# Nanobody design against an Lrp/AsnC family transcriptional regulator

The target is an Lrp/AsnC family transcriptional regulator from the DPANN group, possibly a single domain of it.

Target sequence: MLLNKSAMVMCGCITMKAYVQVSLDSAREKEVLEKLQSLPEVIDVHILFGEWDMIAKIDLPNPEELGSFVIDKIRSLPGVKLTSTMVIAK

Starting nanobody, numbered sequentially rather than by an antibody scheme: EVQLVESGGGTVQPGGSLRLSCEVSGTFSIILDMGWDRQAPGKQRELVATIRRGGTIYYADSVKGRFAISRDKDKNTVYLEMNNLKPEDTAVYYCDVIVYYRSTFSDKESWGQGTQVTVSS

Here is the predicted structure of the unmutated complex.
Amino acid sequence: MLLNKSAMVMCGCITMKAYVQVSLDSAREKEVLEKLQSLPEVIDVHILFGEWDMIAKIDLPNPEELGSFVIDKIRSLPGVKLTSTMVIAK
Amino acid sequence: EVQLVESGGGTVQPGGSLRLSCEVSGTFSIILDMGWDRQAPGKQRELVATIRRGGTIYYADSVKGRFAISRDKDKNTVYLEMNNLKPEDTAVYYCDVIVYYRSTFSDKESWGQGTQVTVSS
């Protein structure tokens, strides 16, 4: 079920870091910011100028959960319209 | 690519009803949101109704109680039942969907070509 300690140490993909850009369909920046900051997987969040309204840095213990985390925990927030994820390689 | 096929528009008298449909096909991983925008001549496009992936429904105030959005997941089709139509509802109605691509970890919004709804006395 769980990877043993040696396998986890040898695999550089034990955790995954990514940036998630978020666009909003309404003026809910404060609400969405607070909700995102409450998520344990979210390291940092910033409000942006430009076409994207916010960017969040996330750290996931399991890389295959990236899509479901973004869809179920970020995109599901009221006011979030679009997301785009950039996986960090180094 | 997402492909959107809209149908059901037409001309009706005030108080009439129409049912729009939009079938979603093409290449994507997950359908996230399905809905309808409209644009009347000389006006900005506005969101009319949407169903989010989790089932939450939004209606513009101008159509609440008169329009009903629904979907058929088996057919990847969204419907808009428009009742008690008014001249102010005259517009081109656009199917408006958001899909997810696992390959790029990103959402993409797409619109149909539009279907004309005309409410004339």

Binding has not been measured; every structure and outcome here is a computed prediction.

## 1. L to D at position 32

Incorporating L to D at position 32 is predicted to reduce affinity sharply. The binder's L32, in CDR1, rests against the target's helical residues I71 and R75. With aspartate, the complex cannot be modelled reliably. A short, charged side chain is probably a poor neighbour for I71, even with a positive arginine nearby.

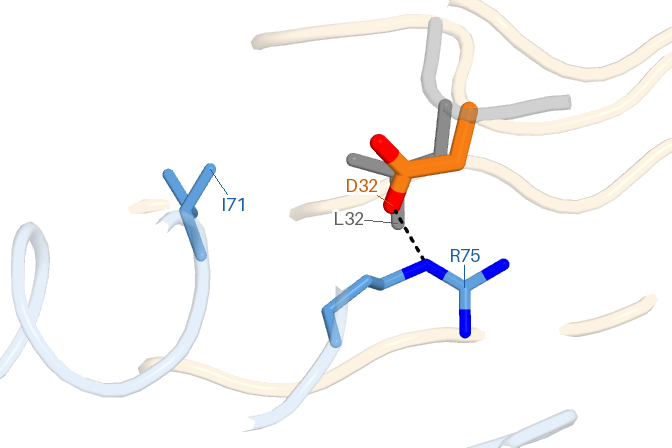
L to D at position 32 near target I71 and R75, with the old side chain gray, the new one orange and target residues blue. The close-ups each come from a single predicted structure, whose polar contacts are dashed; the description keeps to bonds found in a majority of the models.

## 2. Y to L at position 100

For Y to L at position 100, predicted binding to the target is much lower. Y100, in the binder's CDR3, lies against target I71, and the leucine variant has no dependable binding mode. Leucine is hydrophobic too, so the ring's reach or flat shape may be what counts.

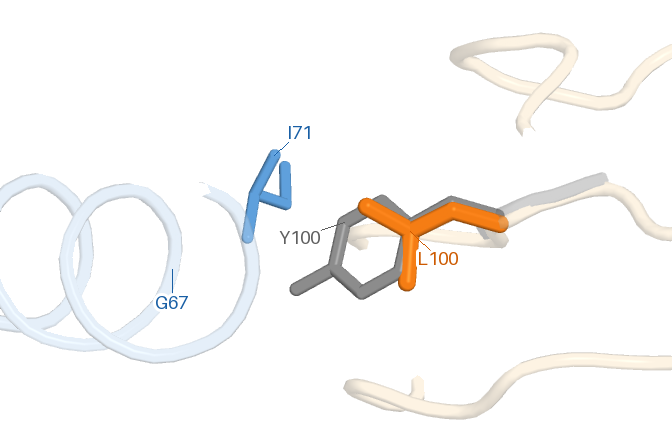
Y to L at position 100, shown with target G67 and I71.

## 3. R to S at position 52

Binding is modelled for R to S at position 52, which hurts it badly. From CDR2, the binder's R52 hydrogen-bonds to the backbone of target R75 and V80, despite sitting near the positive charge of R75. The serine variant gives no trustworthy placement, plausibly because serine is too short to reach those backbone groups.

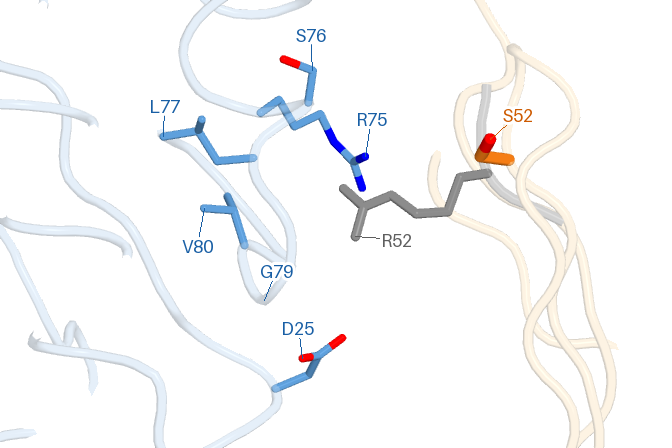
R to S at position 52, laid onto the earlier design's pose, with target R75, L77 and V80.

## 4. E to W at position 109

The predicted affinity conferred by E to W at position 109 trails that of the working design by far. The binder's E109, in CDR3, forms a salt bridge with K81 on a target strand. Tryptophan leaves the binding mode uncertain, and either the missing charge or the added bulk could be responsible.

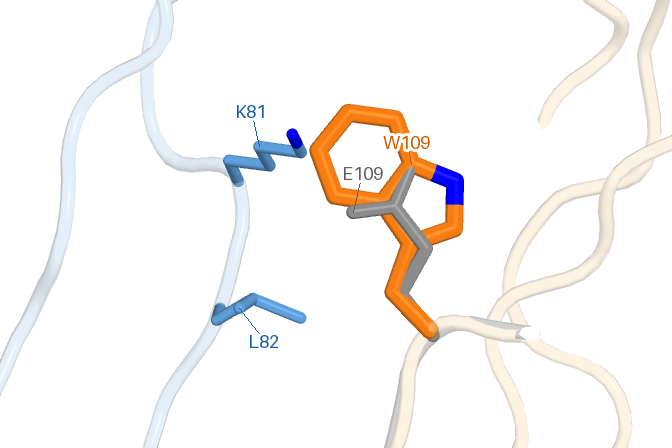
E to W at position 109, laid onto the earlier design's pose, with target K81 and L82.

## 5. I to Q at position 98

Computed binding after I to Q at position 98 is much worse than that of the working design. I98, in the binder's CDR3, nestles against target K81 and L82. No convincing complex emerges with glutamine, whose polar amide probably suits the leucine and the lysine's hydrocarbon stem poorly.

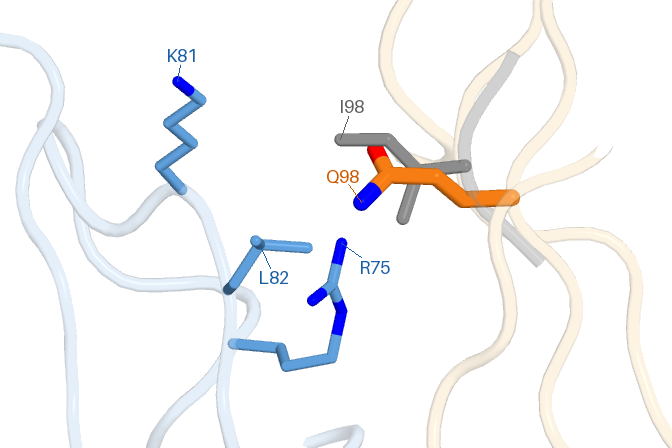
I to Q at position 98, shown with target R75, K81 and L82.

## 6. D to Q at position 107

Incorporating D to Q at position 107 is expected to reduce affinity greatly. The binder's D107, in CDR3, forms a salt bridge with target R75, touches L82 and T83, and hydrogen-bonds to T83 through both backbone and side chain. The glutamine variant cannot be placed with confidence. Glutamine is neutral and longer, and this candidate does not separate those effects.

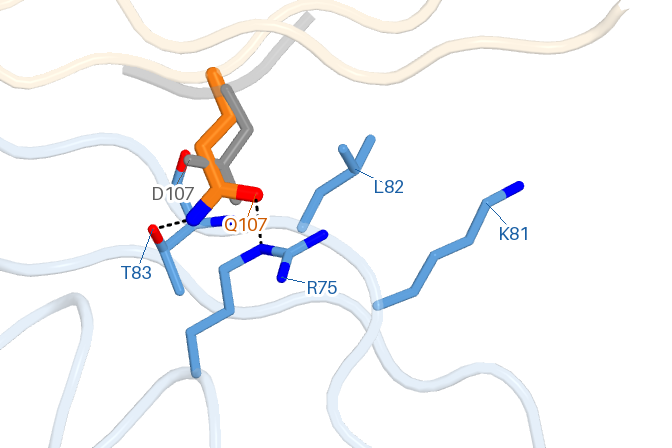
D to Q at position 107, shown with target R75, L82 and T83.

## 7. D to R at position 107

For D to R at position 107, modelled binding is far lower. The aspartate's links to target R75 and T83 again give way to an uncertain complex. Arginine would bring a long, positive side chain up to R75, so crowding and repulsion are both plausible. The starting sequence remains the working design.

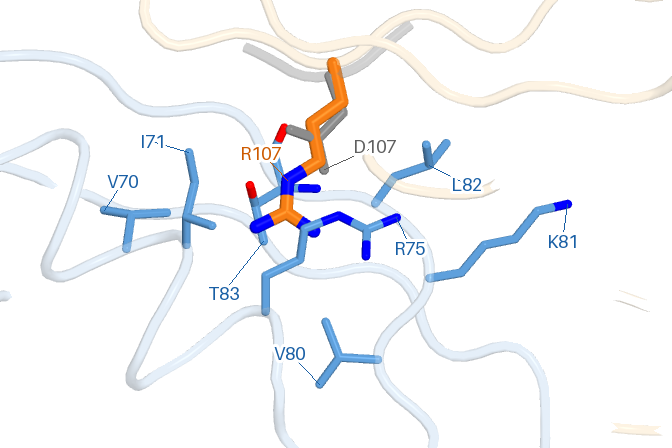
D to R at position 107, laid onto the earlier design's pose, with target R75, L82 and T83.

## 8. F to L at position 105

Binding is computed for F to L at position 105, which helps it. The binder's F105, in CDR3, contacts target L66, T85 and V87 and pairs backbone to backbone with T85. Leucine keeps that pairing and the packing with L66 and T85, but loses V87 and a further hydrogen bond to T85. These losses do not explain the gain, though leucine may fit beside the strand more easily. This candidate becomes the working design.

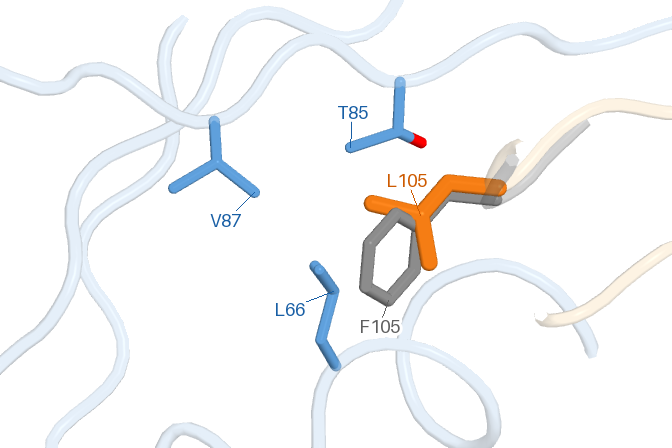
F to L at position 105, shown with target L66, T85 and V87.

## 9. D to S at position 107

The expected affinity conferred by D to S at position 107 roughly equals that of the working design. Serine keeps the hydrogen bonds to the target's T83 backbone but gives up the R75 salt bridge, the bond to the T83 side chain and the packing on L82 and T83. Elsewhere, binder L32 leaves target I71, and binder S106 loses its hydrogen bond to target S84.

The salt bridge therefore looks dispensable in this design. Given the results for glutamine and arginine, a short side chain that bonds to the strand may matter more than charge. D107 is retained.

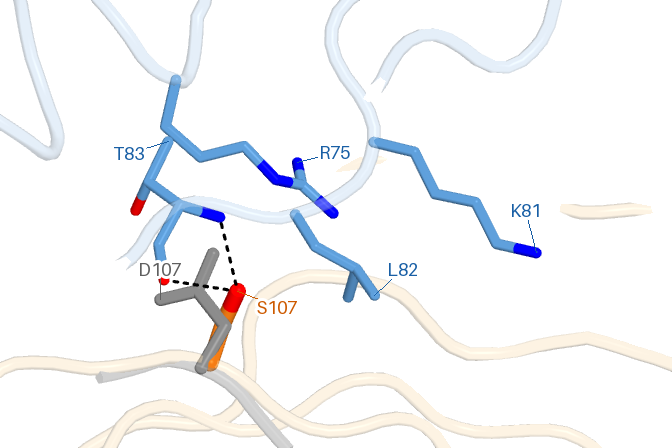
D to S at position 107, shown with target R75, L82 and T83.

## 10. L to F at position 32

Predicted binding after L to F at position 32 is far worse than that of the working design. Phenylalanine contacts target I71 and R75 just as leucine does. Binder L105 even gains a hydrogen bond to target T85, and binder D107 gains packing against R75. The contacts do not account for the drop; the rigid ring may be too bulky beside the helix.

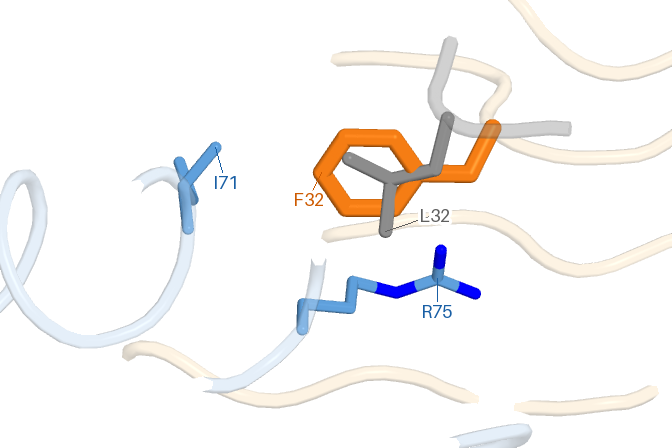
L to F at position 32, shown with target I71 and R75.

## 11. Y to Q at position 100

Incorporating Y to Q at position 100 is predicted to cut affinity steeply. Tyrosine lies firmly against target I71, whereas glutamine only grazes it. Together with the leucine result, this suggests that I71 needs a broad aromatic face to cover it.

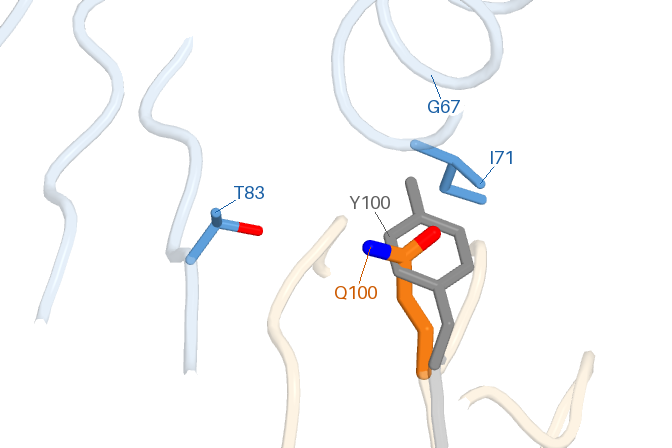
Y to Q at position 100, shown with target G67, I71 and T83.

## 12. L to V at position 105

For L to V at position 105, computed binding is much lower. Valine still touches target L66 and T85 and adds V70, but the backbone-to-backbone pairing with T85 is replaced by a different hydrogen bond to that residue. Binder S106 gains a bond to the T85 backbone, while binder L32 loses target I71. Valine branches closer to the backbone than leucine or phenylalanine, which may disturb how CDR3 lines up with the strand.

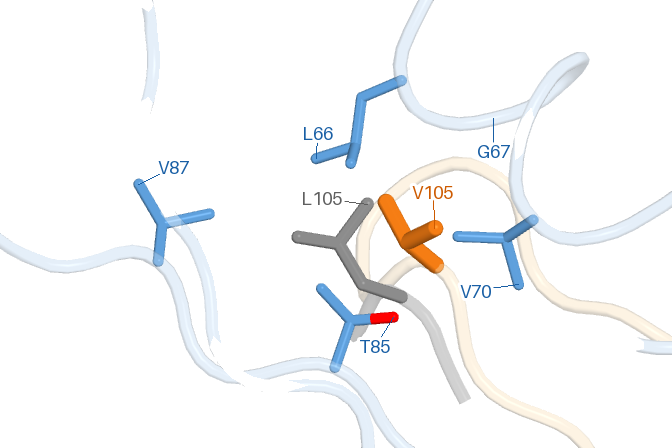
L to V at position 105, shown with target L66, V70 and T85.

## 13. R to S at position 52

Binding is modelled for R to S at position 52, now alongside L105, and the substitution hurts it severely. The arginine's bonds to the backbone of target R75 and V80 disappear, and serine finds no lasting partner. The binder shifts, and its I98 loses target K81. R52 thus appears to anchor the binder's orientation.

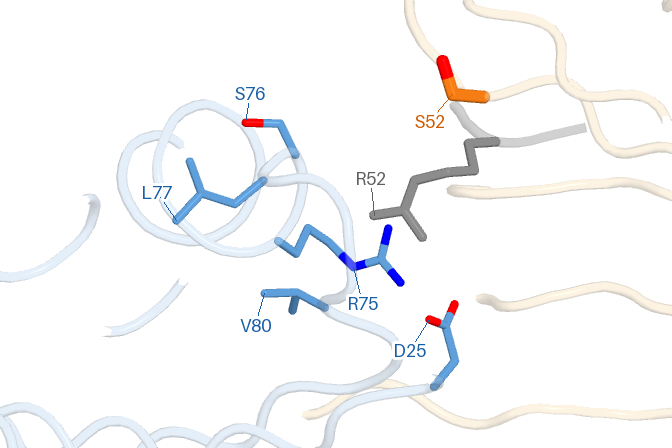
R to S at position 52, shown with target R75, L77 and V80.

## 14. D to Q at position 33

The predicted affinity conferred by D to Q at position 33 falls well short of that of the working design. The binder's D33, in CDR1, forms a salt bridge with target R75. Glutamine only brushes that arginine, and binder I98 loses target K81. This charge pair seems to matter more than the one at position 107, perhaps because it also offsets the repulsion between binder R52 and target R75.

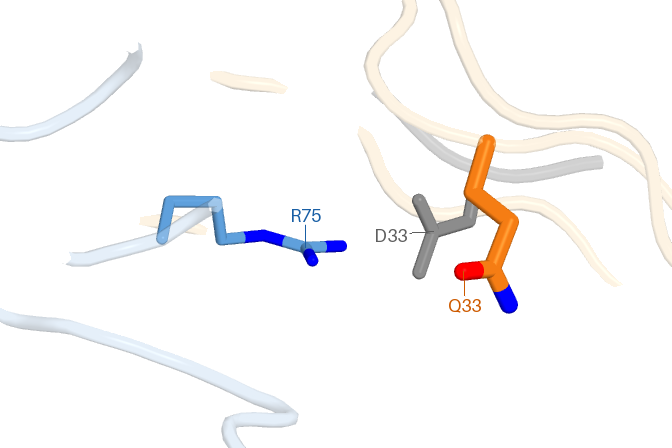
D to Q at position 33, shown with target R75.

## 15. L to Q at position 32

Modelled binding after L to Q at position 32 is better than that of the working design. Glutamine stays against target R75 but lets go of I71, and binder D107 loses its packing on target T83. The contacts alone do not explain the improvement. Unlike aspartate or phenylalanine, glutamine is both neutral and flexible, which may let it lie comfortably along the arginine. Q32 joins L105 in the working design.

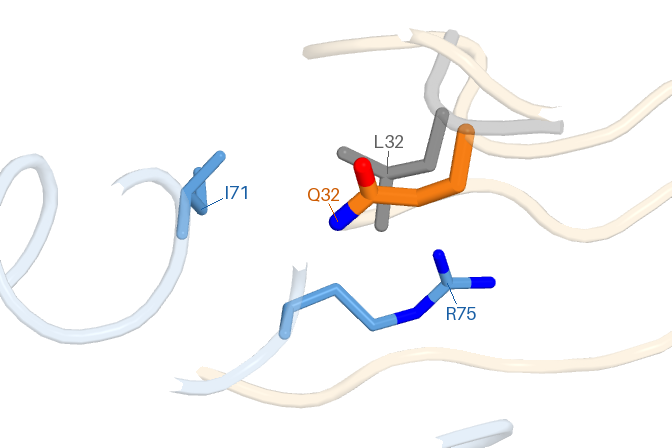
L to Q at position 32, shown with target I71 and R75.

## 16. Y to N at position 100

Incorporating Y to N at position 100 is expected to reduce affinity drastically. The tyrosine's packing on target I71 is removed, and the model settles on no reliable complex. Asparagine, like leucine and glutamine, lacks the ring that this surface appears to prefer.

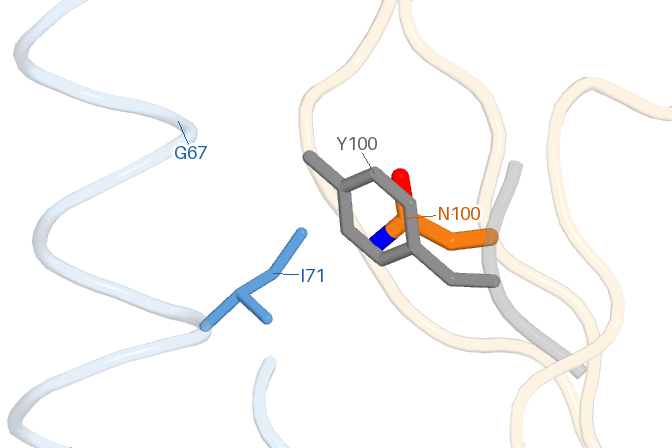
Y to N at position 100, shown with target G67 and I71.

## 17. T to I at position 104

For T to I at position 104, predicted binding is lower. Both side chains at this CDR3 position make only glancing contact with target T85, so the extra hydrophobic surface finds little to cover. Binder R52 also loses a hydrogen bond that it makes to the target's L77 backbone in the working design. That distant change may reflect a small adjustment of the whole binder.

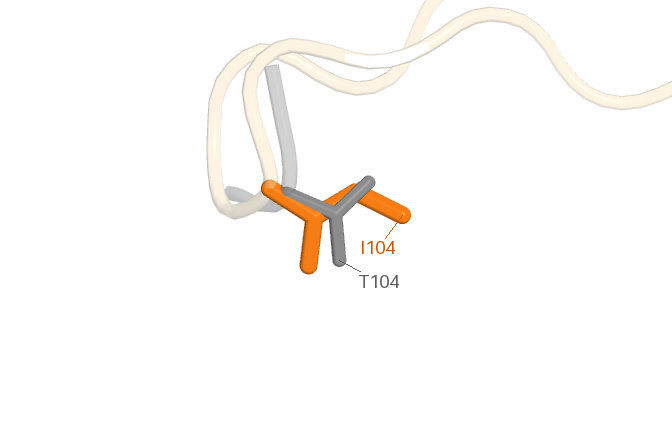
T to I at position 104, with no target residue close enough to be drawn.

## 18. S to M at position 106

Binding is computed for S to M at position 106, which hurts it greatly. The binder's S106, in CDR3, both touches target S84 and hydrogen-bonds to it. Methionine keeps only the packing, and binder R52 loses its bond to the target's L77 backbone. The S84 bond also disappears in candidate 9 at little cost, so methionine's bulk may be much of the problem.

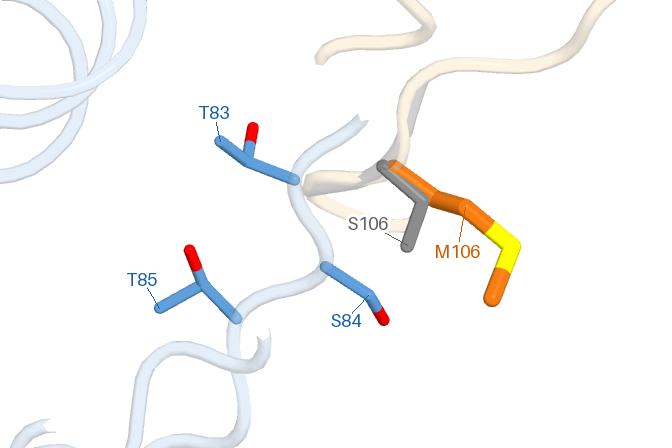
S to M at position 106, shown with target T83, S84 and T85.

## The final design

The best design is candidate 15, which carries F to L at position 105 and L to Q at position 32. Its interface is modelled with confidence, and it is predicted to bind far better than the starting nanobody.

Final sequence: EVQLVESGGGTVQPGGSLRLSCEVSGTFSIIQDMGWDRQAPGKQRELVATIRRGGTIYYADSVKGRFAISRDKDKNTVYLEMNNLKPEDTAVYYCDVIVYYRSTLSDKESWGQGTQVTVSS

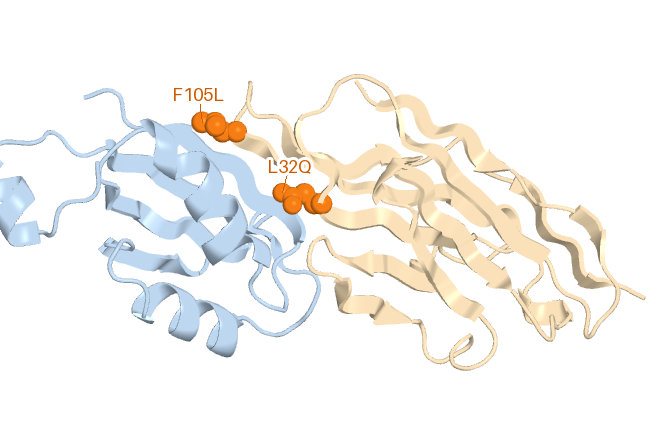
The whole final complex, with the target pale blue, the binder pale orange and the side chains that differ from the start as orange spheres.

## What this target wants from a binder

Along the target strand from K81 to T85, the predictions favor a CDR3 that pairs backbone to backbone through binder positions 105 and 107. Position 105 does best with leucine, ahead of phenylalanine and well ahead of valine. Positions 106 and 107 suit short polar side chains: serine at 106, and aspartate or serine at 107. Hydrophobic I98 and acidic E109 complete the binder's hold on target K81 and L82.

Around the target's I71 and R75, the predictions favor a binder with an aromatic Y100 over I71, a neutral, flexible Q32 along R75, and an acidic D33 paired with R75. A long hydrogen-bond donor, binder R52, reaches the backbone of target R75, L77 and V80.

The predictions argue against long side chains at binder positions 106 and 107, aspartate or phenylalanine at 32, and isoleucine at 104. They also disfavor giving up the charge at 33 or 109, the reach at 52, the hydrophobicity at 98 or the ring at 100. Extra contacts are a poor guide here, since both retained substitutions shed some while improving predicted binding.